# Reading a nanobody interface through side-chain swaps

The starting design is a 124-residue nanobody (VHH) set against a ubiquitin-like domain-containing protein from Pristionchus.

Target sequence: MDQLQSSDGVTVKLVLVCGKSASFLFPSTSTAGEITEAVHVDWPSEWEDEKVENSSMLKLIYHGRFLHGSVSLQTLGFEAGSATAMHLVTRESLPQPDSKEKQSNRKQRRCCNCCSLS

Starting nanobody: EVQLVESGGGLVRAGGSLRLSCAASLRSSKFRIRVMGWFRQDPGKEREFVAAIFWFFDDGSYPDSVKGRFTISKDNARNAVYLQMNNLKPEDTAVYYCAVRKRRLTIPGNYDYWGQGTQVTVSS

All structures and outcomes described here are a model's predictions, unverified by experiment. Numbering runs sequentially along each chain rather than by an antibody scheme.

The nanobody's CDR2 lays F54, F56 and F57 across the target's L25–P27 stretch and neighbouring helix. From CDR3, R101 and Y111 meet target D8 in a loop, while R34 of CDR1 and R104 of CDR3 reach target D42. Each mutant is compared with the reference, the best design so far.

## 1. R104H

In CDR3, R104 rests against target F24 and D42 and forms a salt bridge with E46. Predicted binding is essentially unaffected by histidine here, so the reference stays. H104 hydrogen-bonds to the target's L25 backbone and lies against F26, while the binder's R103 pairs with D42. These gains plausibly offset the losses.

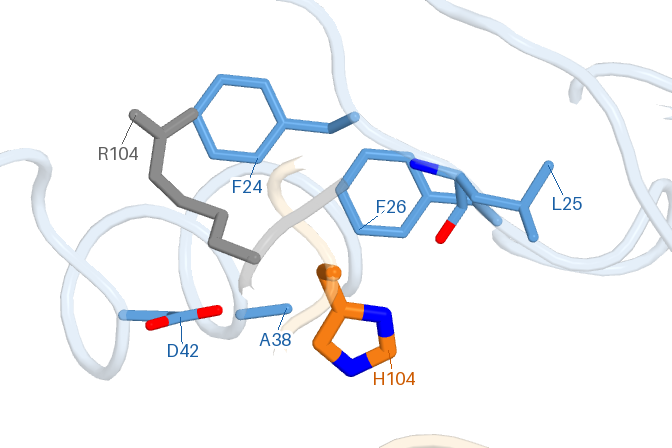
R104H near target F24, L25, F26 and D42, with the old binder laid onto the new pose; the old side chain is gray, the new one orange and the target blue. The close-ups each come from a single predicted structure, whose polar contacts are dashed; the text counts only contacts that most of the models share.

## 2. F54T

The CDR2 ring of F54 sits against target D8, L25, F26 and P27. The prediction makes F54T a heavy loser, with no reliable docking arrangement. Threonine is probably too small and polar to fill the ring's place.

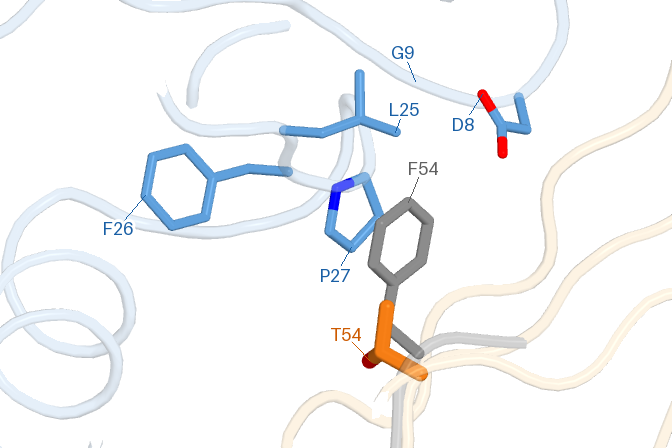
F54T on the reference pose, among target D8, L25, F26 and P27.

## 3. R34N

R34, in CDR1, forms a salt bridge with target D42. With R34N, predicted binding weakens. Asparagine hydrogen-bonds to the target's L25 backbone and the nanobody shifts: its R32 takes up D42, but its framework F49 leaves target S7 and D8. A neutral amide seems an inadequate substitute for the positive charge.

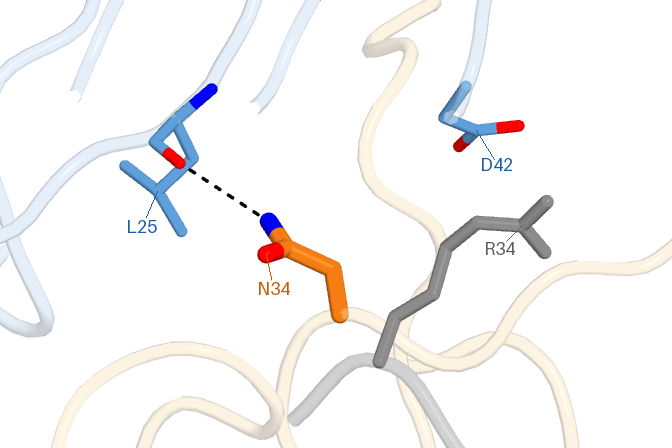
R34N beside target L25 and D42.

## 4. Y111K

Y111, in CDR3, both leans on target D8 and hydrogen-bonds to it. Y111K is probably a far worse binder, and the model cannot place it with confidence. Although lysine complements aspartate in charge, its flexible chain apparently cannot replace a rigid ring with a hydroxyl.

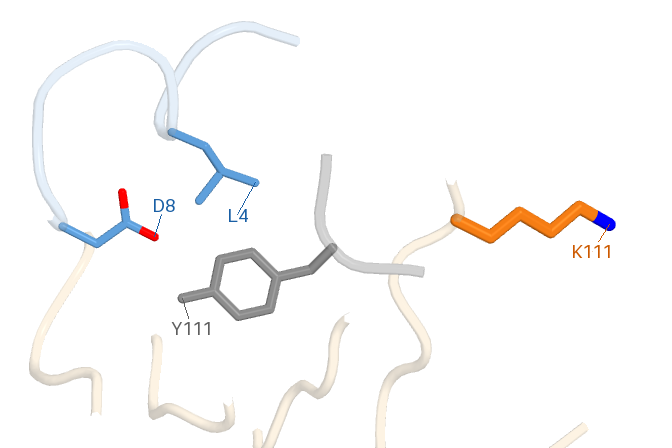
Y111K on the reference pose, near target L4 and D8.

## 5. S61D

S61, in CDR2, touches target D8 and hydrogen-bonds to its backbone. The swap to aspartate pushes predicted binding downward. D61 bonds to target S28 instead, possibly because its negative charge is unwelcome beside D8.

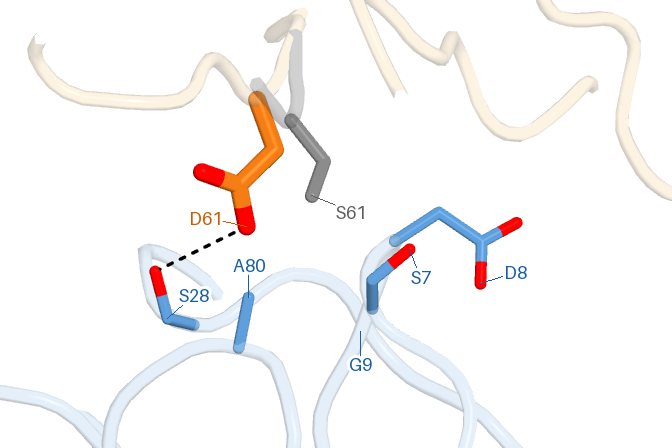
S61D with target S7, D8, G9 and S28.

## 6. F56Y

F56, in CDR2, rests on V41 of the target helix. The tyrosine mutant is expected to bind less strongly than the reference. It still touches V41, so the contacts do not explain the loss.

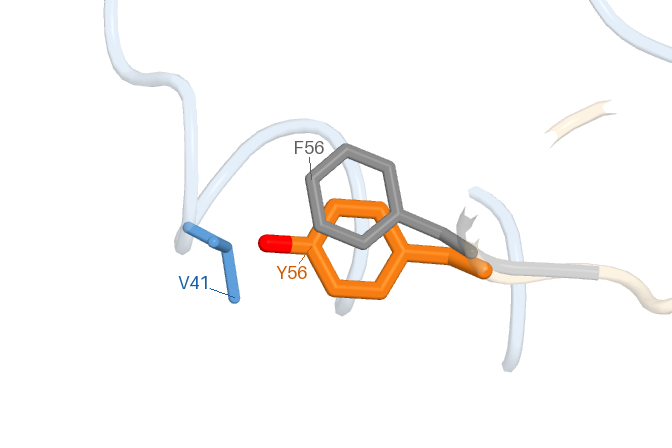
F56Y next to target V41.

## 7. R101G

R101, in CDR3, makes a salt bridge with target D8. Predicted binding is greatly diminished by glycine here, and no dependable pose emerges. The swap removes the charge pair and may also loosen the loop; either could be responsible.

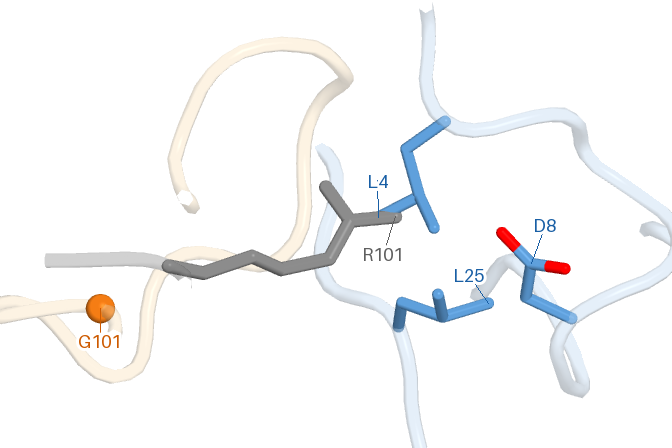
R101G near target L4, D8 and L25.

## 8. Y111L

Leucine now replaces the CDR3 tyrosine that touches and hydrogen-bonds to target D8. The model rates Y111L a substantial loser and finds no convincing placement. Hydrophobic bulk alone seems insufficient, since leucine offers the carboxylate no hydrogen bond.

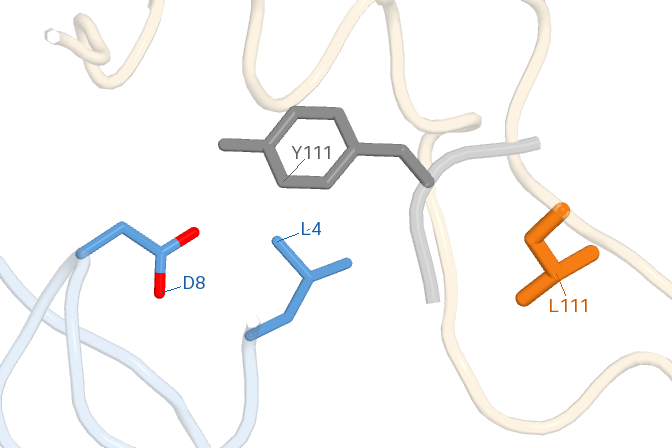
Y111L on the reference pose, near target L4 and D8.

## 9. R34M

Methionine takes the place of the CDR1 arginine paired with target D42. With R34M, computed binding weakens sharply and the pose becomes uncertain. Methionine keeps much of the length but, like asparagine, lacks charge, suggesting that charge matters more than reach.

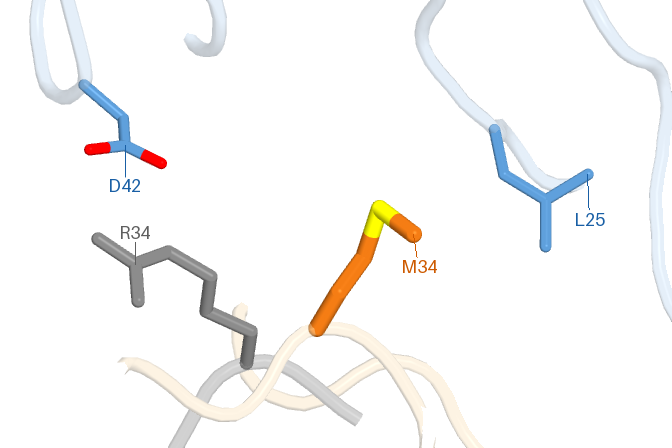
R34M in relation to target L25 and D42.

## 10. R34K

The same arginine, salt-bridged to target D42, becomes lysine. R34K is probably a neutral change for binding, and the reference is retained. K34 makes no lasting contact with the target. Taken together, the swaps here suggest that a positive charge near D42 suffices even without a fixed salt bridge.

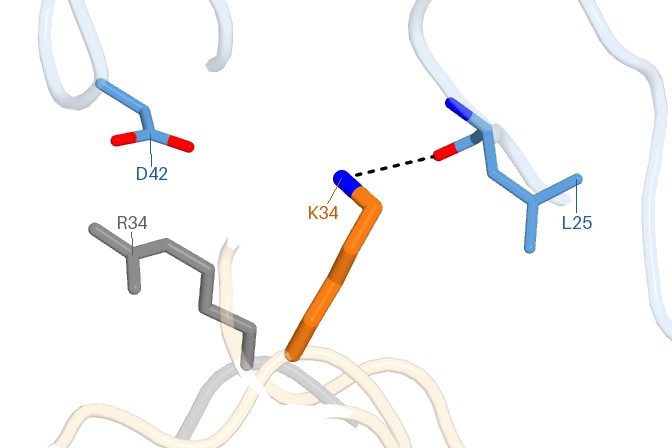
R34K shown with target L25 and D42.

## 11. F54Y

This swap adds a hydroxyl to the CDR2 ring lying among target D8, L25, F26 and P27. It drives predicted binding steeply downward, leaving no trustworthy pose. With threonine also disfavored, the site appears to need a closely fitting, nonpolar ring.

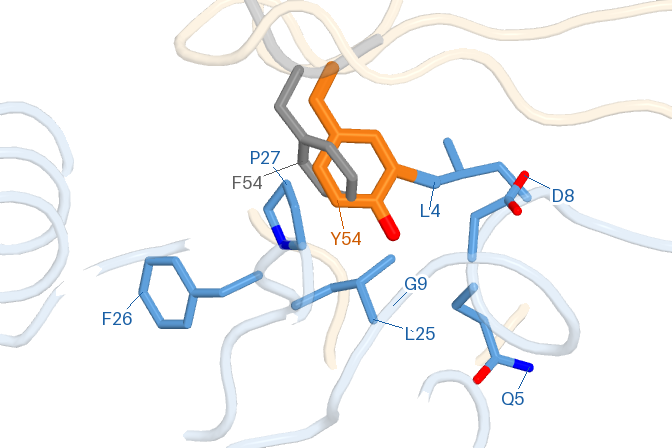
F54Y among target D8, G9, L25, F26 and P27.

## 12. Y111F

Phenylalanine keeps the CDR3 ring that leans on target D8 but removes its hydroxyl. This mutant is predicted to bind far less strongly than the reference, with no well-defined pose. As the hydroxyl is the only difference, its bond to D8 is probably central. The lysine result suggests that the donor must also be precisely held.

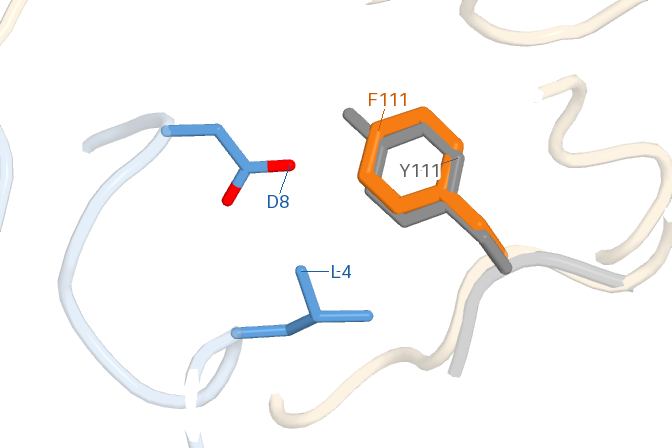
Y111F on the reference pose, near target L4 and D8.

## 13. T106V

T106, in CDR3, only grazes target S23. Predicted binding is enhanced by valine here, and this mutant becomes the reference. V106 settles against target F24 and L25, while the binder's R32 gains a salt bridge to D42. Exchanging a hydroxyl for a methyl preserves the branched shape and probably suits this hydrophobic strand better.

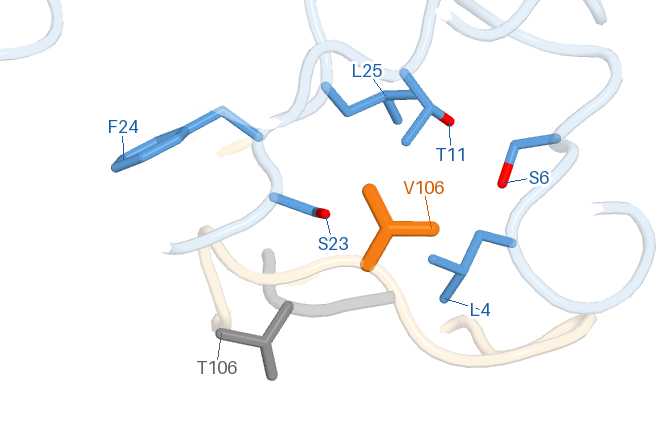
T106V beside target S23, F24 and L25.

## 14. R104H

With V106 in place, the binder's R104 touches target F24, D42 and P44, and holds D42 by both a salt bridge and a hydrogen bond to its backbone. This time the model marks R104H a loser, so arginine stays.

Histidine again meets target L25 and F26, but the pose shifts. The binder's R32 loses D42, and its F56 leaves target E37 and A38. Arginine may now have more to lose, showing how a swap's effect can depend on its neighbours.

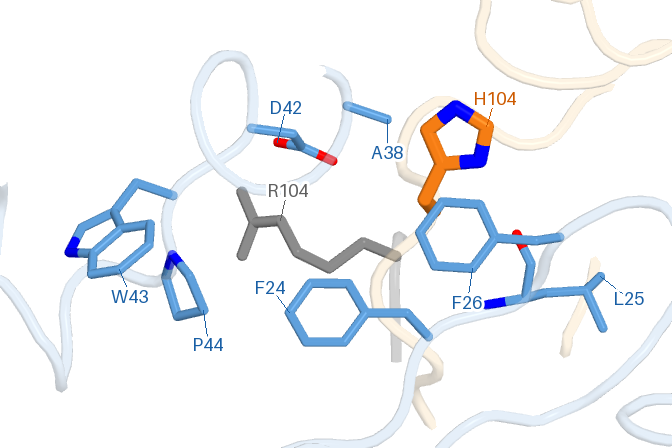
R104H in the V106 background, with target F24, L25, F26, D42 and P44.

## 15. F57M

F57, in CDR2, spans target F26, P27, S30, E34 and A38. With F57M, predicted binding falls steeply, and the model settles on no clear pose. A flexible methionine probably cannot cover the surface between strand and helix as a flat ring does.

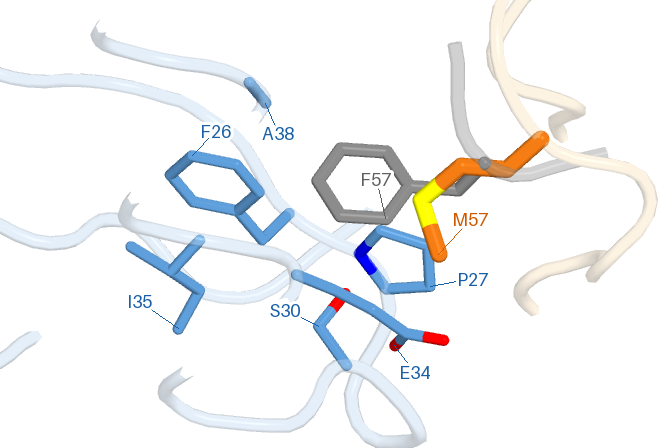
F57M among target F26, P27, S30, E34 and A38.

## 16. R103S

R103, in CDR3, has no persistent contact with the target. R103S is probably a better binder, and it joins V106 in the reference.

Serine makes no steady contact either, so the effect appears indirect. The binder's R104 gives up target P44 and the D42 backbone but pairs its own backbone with L25, and V106 gains target S23. Removing a bulky charge from an arginine-rich loop may let it lie closer along the strand.

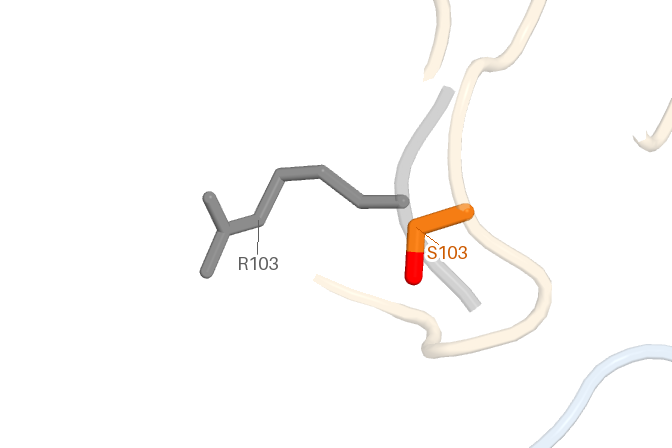
R103S, with no target residue near enough to be drawn.

## 17. D59A

D59, in CDR2, touches target P27 and hydrogen-bonds to T29, with its negative charge close to target E34. The swap to alanine pushes predicted binding upward and is kept.

A59 retains the P27 contact. Elsewhere, the binder's F54 regains target D8, and R104 trades F24 and F26 for a hydrogen bond to the A38 backbone. Relief of charge repulsion probably outweighs the lost bond to T29.

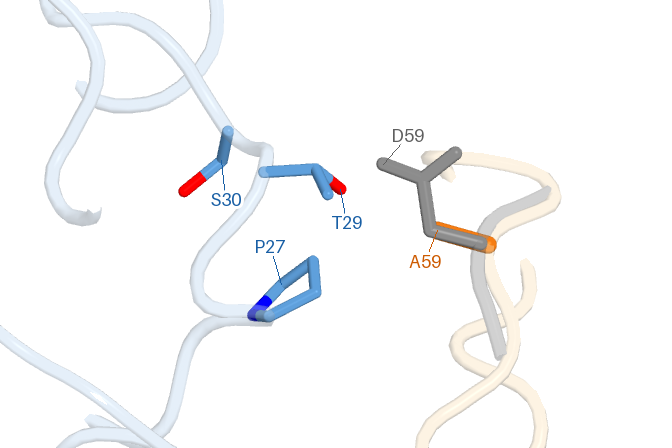
D59A beside target P27, T29 and S30.

## What the predictions favor at this target

The best design combines D59A, R103S and T106V. It has a confidently modelled interface and is predicted to bind far better than the start.

Final nanobody: EVQLVESGGGLVRAGGSLRLSCAASLRSSKFRIRVMGWFRQDPGKEREFVAAIFWFFDAGSYPDSVKGRFTISKDNARNAVYLQMNNLKPEDTAVYYCAVRKSRLVIPGNYDYWGQGTQVTVSS

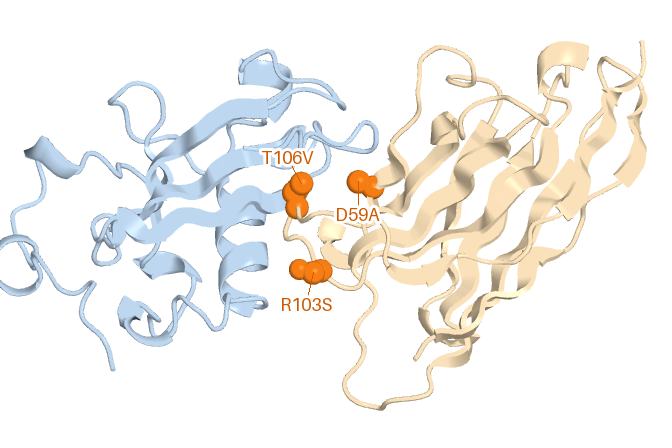
The final complex, with the target pale blue, the binder pale orange and the side chains that differ from the start as orange spheres.

The predictions favor a nonpolar centre flanked by partners for the target's acids. Binder positions 54 and 57 call for phenylalanine over the target's L25–P27 stretch and helix, and position 56 prefers it to tyrosine. Valine at 106 suits the target's S23–L25 strand.

Target D8 is best served by the binder's R101, the hydroxyl-bearing ring of Y111 and a small, neutral S61. Near target D42, the model favors a positive charge at binder position 34 and, once V106 is present, arginine over histidine at 104. At 103, serine is preferred to arginine.

The changes to avoid are adding hydroxyls to the binder's F54 or F56, removing the one on Y111, replacing the rings at 54 or 57 with non-aromatic side chains, and neutralizing 34 or 101. Acidic side chains at binder positions 59 and 61, near target E34 and D8, are also disfavored.